Scientist: The target is a bacterial pentapeptide repeat-containing protein: MRDYQFRRVHFDGVKLVGTFIGCDFGSWDSADIGSIANCDFTDAVLDGCRFLNADVQSIELPRWPCFAIENPAEAREYVMRTEWPARTRITLDVYTDVDPECSASLGDAARMAKQAGLSLEDIRQLLLAIPGIRIRD

The starting minibinder is: MKRIELKPDFDEADLAELAKDGGSPELLRDAAALASMIFSQMPDPADVRAYLSVDEDGNYILTIKSGDDEMEFIIRNDPKSSVRIPLD

Predicted complex (target, then binder):
């Protein structure tokens, strides 16, 4: 599923399976009624996905090589100041160029590694320094 | 486990077969409402295949196929589980 915005849907206690690329969950502004809580993504691949105004602690996130940046707007300053391998900066710019209400950005480190010509372990070491990084093994 | 295909114009009669398998009517309506919302956002609903099933535990499984992609939304048979779409 690609580029879907679940704006006006309340997910509670749902398990989601499959590949979600550029999908958004939760609420975008005070006019939206959407939400997401207590959901299970452990059998999903999330890449370029965002959880908006969401309780990320209630969500079972997919394991490595998927990763999350919690409060990603707060990580943008670090991303902009840091020297990154080519293409890595572009991807991290996208994940952190978000409104402050974005609770988490989700990415696929396997795709980042392939695009950068780096090993998955190299990408992991780069990600570990990002403020708000969450990696589940 | 019984699985039915949902067309973009599906109705209560299309869902009746699954209701016989003992799942919650509220969870069935939740799964169907999610399918309707997904169809409504598609540029061409005919490019999307939707299937609804219920398992032995009464969990509803909405399967969405688009091209080579397959997604599942598993709505557990649990009072705390829901998919709600607000009425405007």
């Amino acid at each position: 599923m690609r580029d879907y915005q679940f704006r006006r849907v309340h997910f509670d206690g749902v398990k989601l399976v499959g590949t979600f690329i550029g999908c958004d969950f939760g609420s975008w502004d005070s006019a939206d009624i959407g939400s997401i809580a207590n959901c299970d993504f452990t059998d999903a691949v999330l890449d370029g996905c965002r959880f908006l105004n969401a309780d990320v602690q209630s969500i079972e996130l997919p394991r490595w090589p998927c990763f999350a940046i919690e409060n990603p707007a707060e990580a943008r300053e670090y991303v902009m100041r840091t020297e990154w391998p080519a293409r890595t900066r572009i991807t991290l710019d996208v994940y952190t160029d978000v409104d402050p209400e974005c609770s988490a950005s989700l990415g696929d480190a396997a795709r980042m590694a392939k695009q950068a010509g780096l090993s998955l372990e190299d990408i992991r070491q780069l990600l570990l320094a990002i403020p708000g990084i969450r990696i589940r093994d | 486990m019984k699985r039915i295909e949902l067309k973009p114009d599906f109705d209560e009669a299309d869902l009746a077969e699954l209701a016989k398998d003992g799942g919650s009517p509220e969870l069935l309506r939740d799964a169907a409402a999610l399918a309707s919302m997904i169809f409504s956002q598609m540029p061409d609903p005919a490019d999307v295949r939707a299937y609804l099933s219920v398992d032995e535990d009464g969990n509803y499984i909405l399967t969405i196929k688009s091209g080579d992609d397959e997604m599942e939304f598993i709505i557990r048979n649990d009072p705390k589980s829901s998919v709600r779409i607000p009425l405007d």

All structures and binding effects here are computed, with no experimental measurements behind them.

The first step is I38Q+I74V. Binder Ile38 grazes target Met1 and Tyr4, while Ile74 touches target Lys15 and shares a backbone hydrogen bond with it. What happens?

Colleague: The pair is predicted to bind far more weakly. Gln38 meets target Tyr4 and Phe6, and Val74 keeps the Lys15 contacts. A polar amide may suit those rings poorly, but neither mutation can be blamed individually.

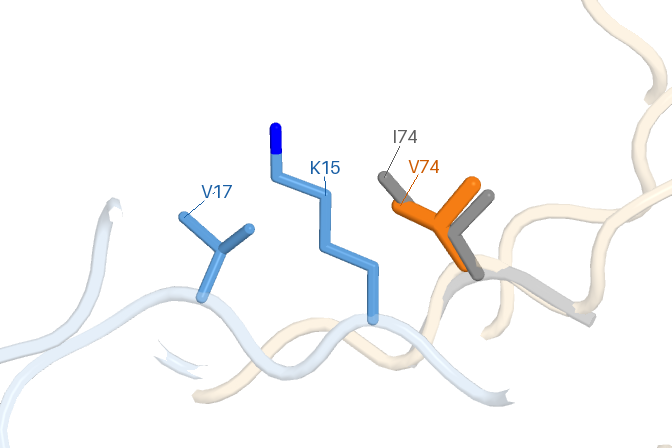
I74V near target Lys15 and Val17, with the old side chain gray, the new one orange and target residues blue. Throughout, dashed lines are the polar contacts of just the one model drawn; only those that persist from model to model count as bonds in the text.

Scientist: And L34I? That helix leucine rests against target Phe11.

Colleague: It scores below the baseline, still the starting design. Ile34 also reaches Phe11, so perhaps its branching near the backbone fits less well.

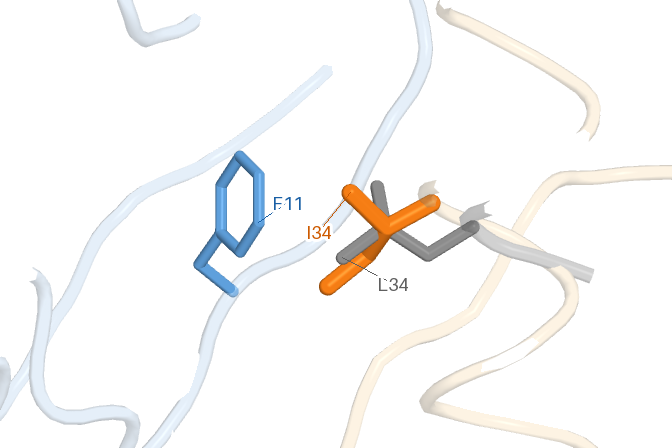
L34I beside target Phe11.

Scientist: S81I replaces a loop serine that hydrogen-bonds to the backbone of target Gly13.

Colleague: The modelled interaction gets weaker. Ile81 touches Gly13 without that bond, and a greasy side chain may be unwelcome beside polar backbone.

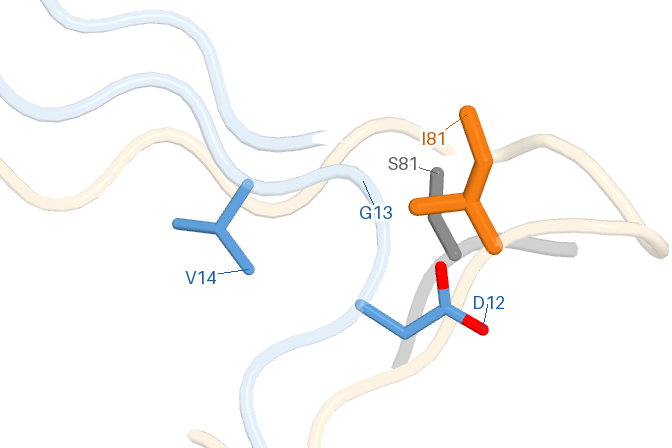
S81I with target Asp12, Gly13 and Val14.

Scientist: What about L34W, again at the leucine on target Phe11?

Colleague: It is predicted to bind worse. Trp34 reaches target Phe6 and Val9 as well, but binder Met37 loses Phe6, suggesting the ring crowds its neighbour.

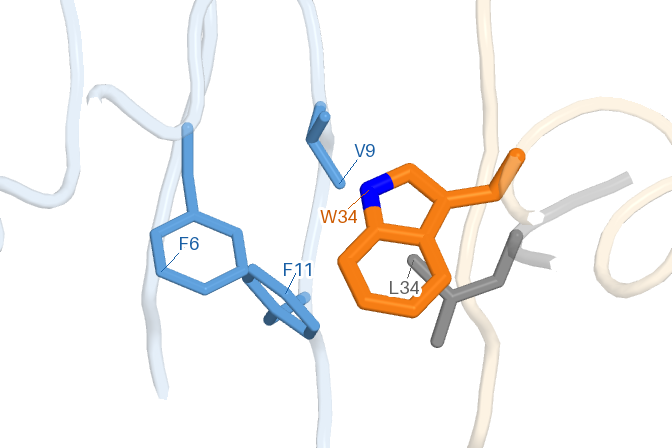
L34W among target Phe6, Val9 and Phe11.

Scientist: S81N returns to the serine bonded to target Gly13.

Colleague: The score is about level. Asn81 also loses the bond while touching Gly13, so polarity may matter more than that particular bond.

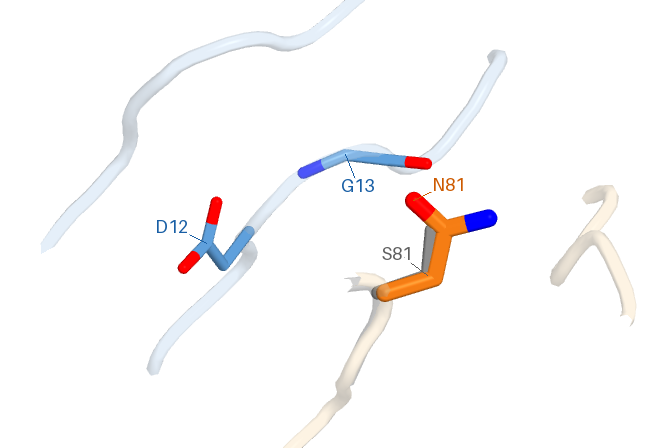
S81N near target Asp12 and Gly13.

Scientist: Next is S82A, where the strand serine pairs with target Asp12, backbone to backbone.

Colleague: Predicted binding hardly changes. Alanine keeps the pairing, which needs no hydroxyl.

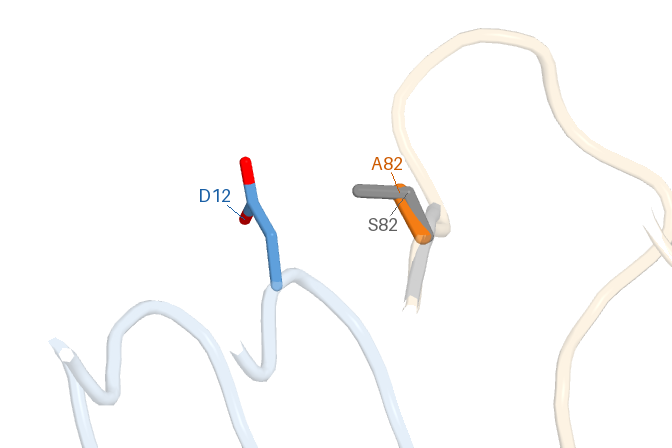
S82A opposite target Asp12.

Scientist: S66V changes a strand residue with no lasting target contact.

Colleague: It is superior by the score and becomes the baseline. Val66 makes no lasting contact either, though binder Ile38 now meets target Met1 and binder Gln41 hydrogen-bonds to target Tyr4. Similar contacts appeared earlier without benefit, so they explain little. Valine favors strands and might steady the fold.

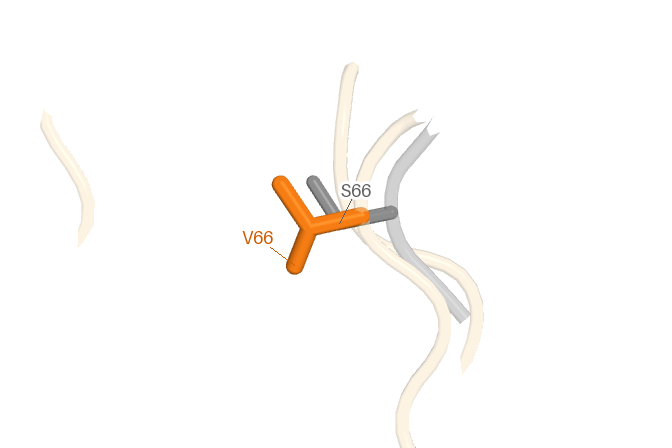
S66V, with no target residue close enough to draw.

Scientist: How about L34T+I74T, at the residues touching target Phe11 and Lys15, respectively?

Colleague: The modelled interaction gets much weaker. Thr34 loses Phe11, and Thr74 retains only its backbone bond to Lys15. Lost nonpolar contact is the likely cause, though either mutation could dominate.

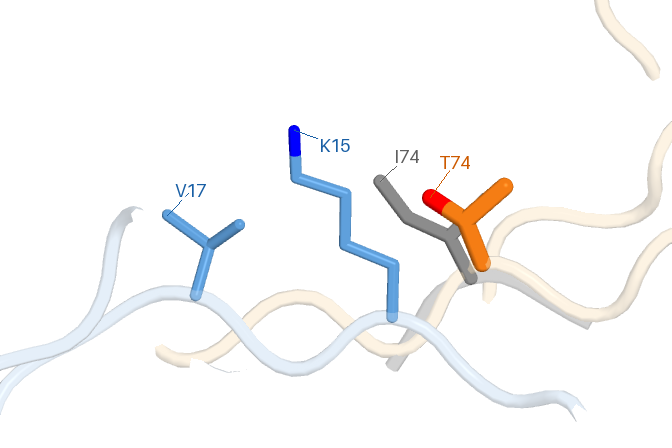
I74T near target Lys15 and Val17.

Scientist: Then I38V+R84M. Binder Ile38 touches target Met1, and Arg84 lies against target His10 with their backbones paired.

Colleague: Together they score about the same as the baseline. Val38 only brushes target Tyr4, while Met84 preserves the His10 contacts, so arginine's charge seems dispensable there.

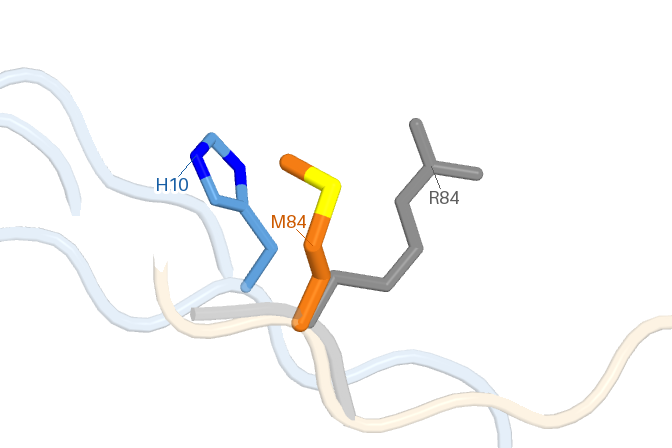
R84M beside target His10.

Scientist: P86D replaces a loop proline resting on target His10.

Colleague: This is predicted to bind more tightly and is carried forward. Asp86 hydrogen-bonds to His10 and pairs its backbone with target Arg8. Proline lacks a backbone NH, so replacing it plausibly extends the strand pairing, while an acid suits this basic neighbourhood.

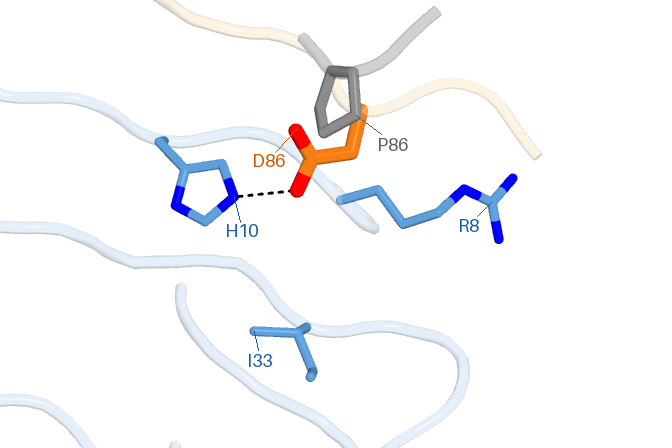
P86D with target Arg8, His10 and Ile33.

Scientist: What of Q41R+K80N? Binder Gln41 leans on target Tyr4 from the helix, and Lys80, in a loop, grazes target Asp12.

Colleague: The pair scores above the baseline and replaces it. Arg41 keeps Tyr4 and hydrogen-bonds to the backbone of target Arg7, despite the like charge of nearby target Arg8. Asn80 still only grazes Asp12, and binder Arg76 gains a backbone bond with target Gly13. The added bonds may explain it, but the credit belongs to the pair.

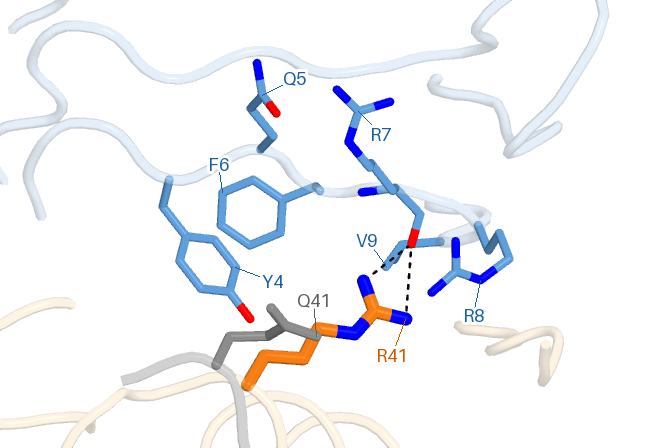
Q41R alongside target Tyr4, Gln5, Phe6, Arg7, Arg8 and Val9.

Scientist: Now V83I+D88N. Binder Val83 contacts target Phe11, and Asp88 forms a salt bridge with target Arg8.

Colleague: They are inferior by the score. Ile83 adds target Val14, but neutral Asn88 gives up the salt bridge, and binder Arg76 loses its bond to target Gly13. Those losses may outweigh the extra packing.

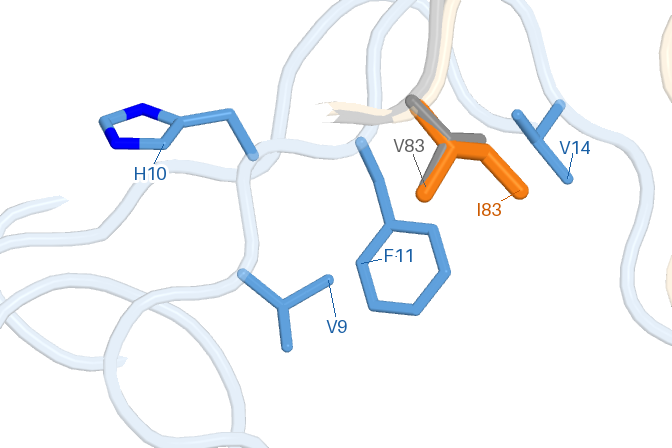
V83I among target Val9, His10, Phe11 and Val14.

Scientist: L34Y puts tyrosine in place of the leucine against target Phe11.

Colleague: It is predicted to bind far worse. Tyr34 holds no steady target contact, and binder Met37 again loses target Phe6. Taken with isoleucine and tryptophan, this suggests the site needs leucine's shape as well as its hydrophobicity.

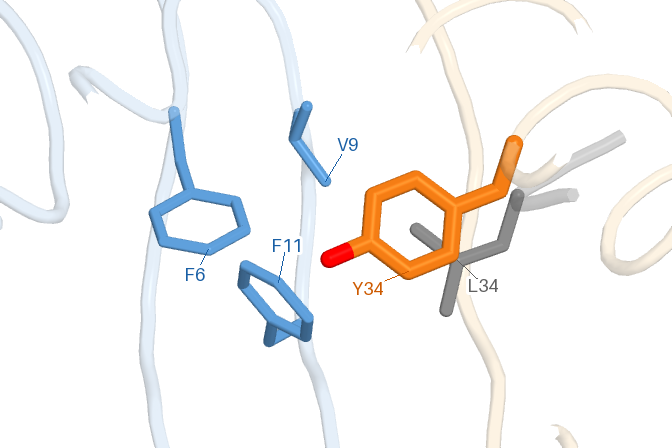
L34Y near target Phe6, Val9 and Phe11.

Scientist: And K2T, at a loop lysine that doesn't steadily engage the target?

Colleague: The modelled interaction is essentially unchanged. Thr2 doesn't engage it either. Binder Arg76 loses its salt bridge to target Asp40, apparently at little cost.

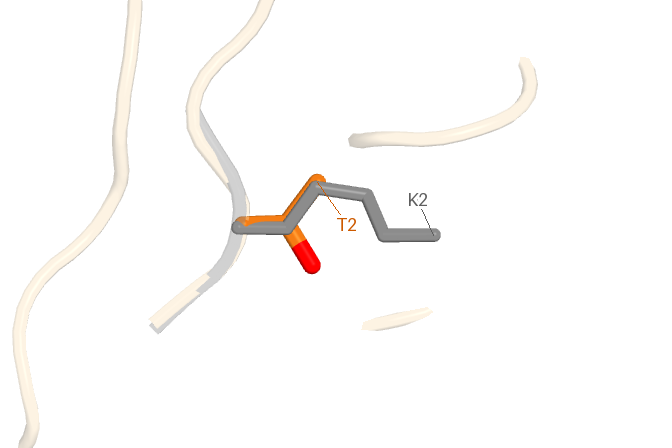
K2T, with no target residue within drawing range.

Scientist: What does V83I do alone, at the valine touching target Phe11?

Colleague: It roughly ties the baseline. Ile83 again adds target Val14, without evident benefit. That points to D88N as the likely liability in the earlier pair.

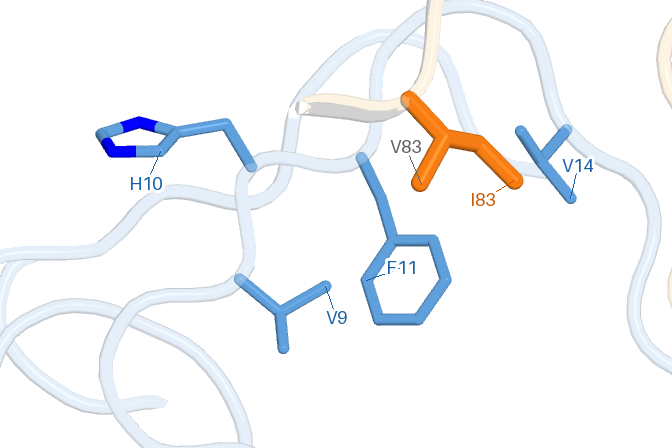
V83I with target Val9, His10, Phe11 and Val14.

Scientist: Consider M71V+R76P. Binder Met71 touches target Met1 and Phe20, while Arg76 has the backbone bond to target Gly13 and the salt bridge to Asp40.

Colleague: Predicted binding stays about the same. Val71 keeps both partners and adds target Gly18, while Pro76 loses both bonds. Either those bonds matter little or the mutations offset each other.

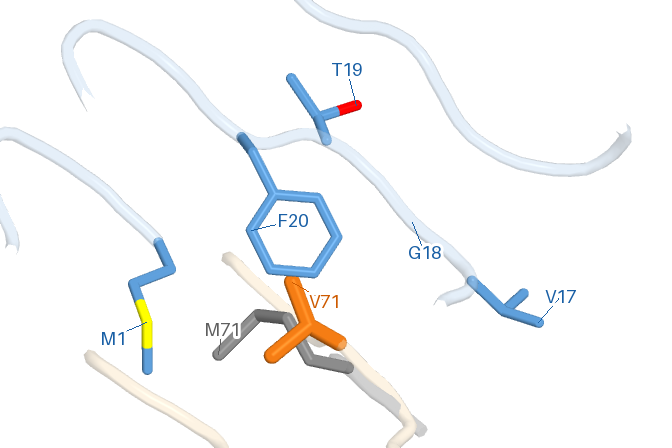
M71V near target Met1, Val17, Gly18, Thr19 and Phe20.

Scientist: M71W changes that same strand methionine, against target Met1 and Phe20.

Colleague: There is no real shift in the score. Trp71 keeps those contacts, adds target Gly18 and hydrogen-bonds to the backbone of target Thr19. The site seems to accept nonpolar residues of varied size.

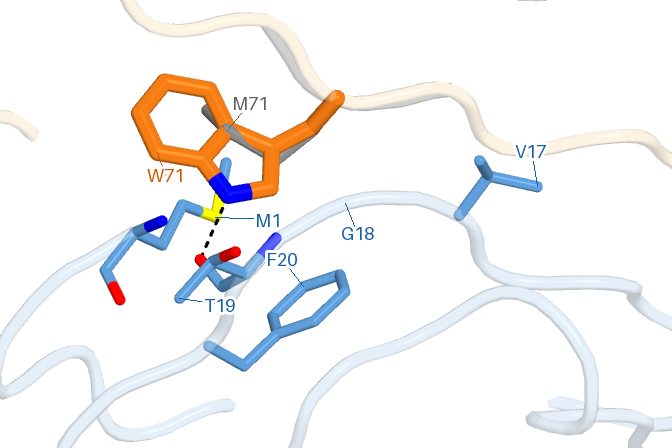
M71W with target Met1, Val17, Gly18, Thr19 and Phe20.

Scientist: And R76Y, replacing the arginine bonded to target Gly13 and Asp40?

Colleague: It comes out about even with the baseline. Tyr76 loses both bonds and lies against target Lys15 instead. As with proline, this suggests the arginine is replaceable.

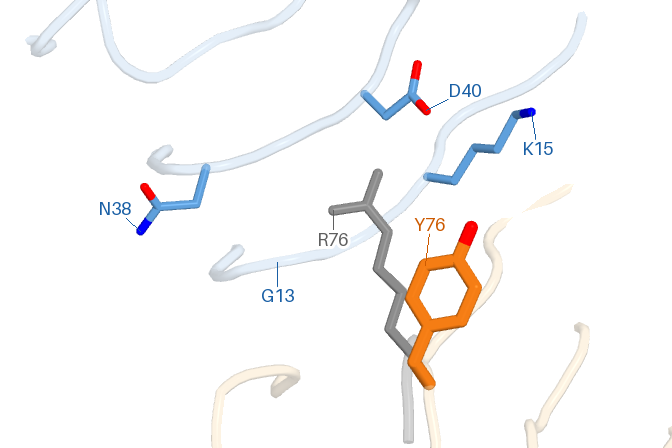
R76Y near target Gly13, Lys15, Asn38 and Asp40.

Scientist: Which design is best overall?

Colleague: The one carrying S66V+P86D+Q41R+K80N. It is predicted to bind far better than the start, with a confidently modelled interface. Its sequence is: MKRIELKPDFDEADLAELAKDGGSPELLRDAAALASMIFSRMPDPADVRAYLSVDEDGNYILTIKVGDDEMEFIIRNDPNSSVRIDLD

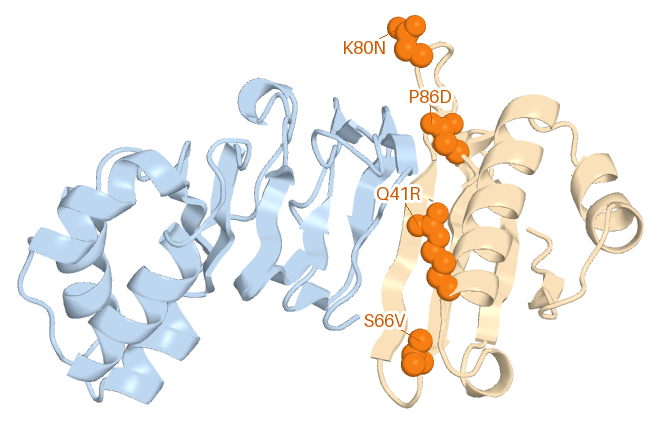
The final complex, target pale blue and binder pale orange, with side chains that differ from the start as orange spheres.

Scientist: So what does this target want from a binder?

Colleague: The predictions favor backbone pairing alongside nonpolar packing. Binder Glu72, Ile74, Ser82, Arg84 and Asp86 pair with target Val17, Lys15, Asp12, His10 and Arg8, respectively. Binder Leu34, Met37, Met42, Met71, Phe73, Val83 and Ile85 cover the patch formed by target Met1, Tyr4, Phe6, Val9, Phe11, Leu16 and Phe20, though several of those binder positions go untested.

They also favor leucine at binder position 34, a small polar residue at 81, strand-friendly valine at 66, aspartates at 86 and 88 near target Arg8, and Arg41 together with Asn80. Positions 71, 76, 82, 83 and 84 look more forgiving, and Ile74 is safest kept, since both pairs that alter it score far lower. The things to avoid are aromatics or isoleucine at 34, isoleucine at 81, proline at 86 and, probably, losing the charge at 88.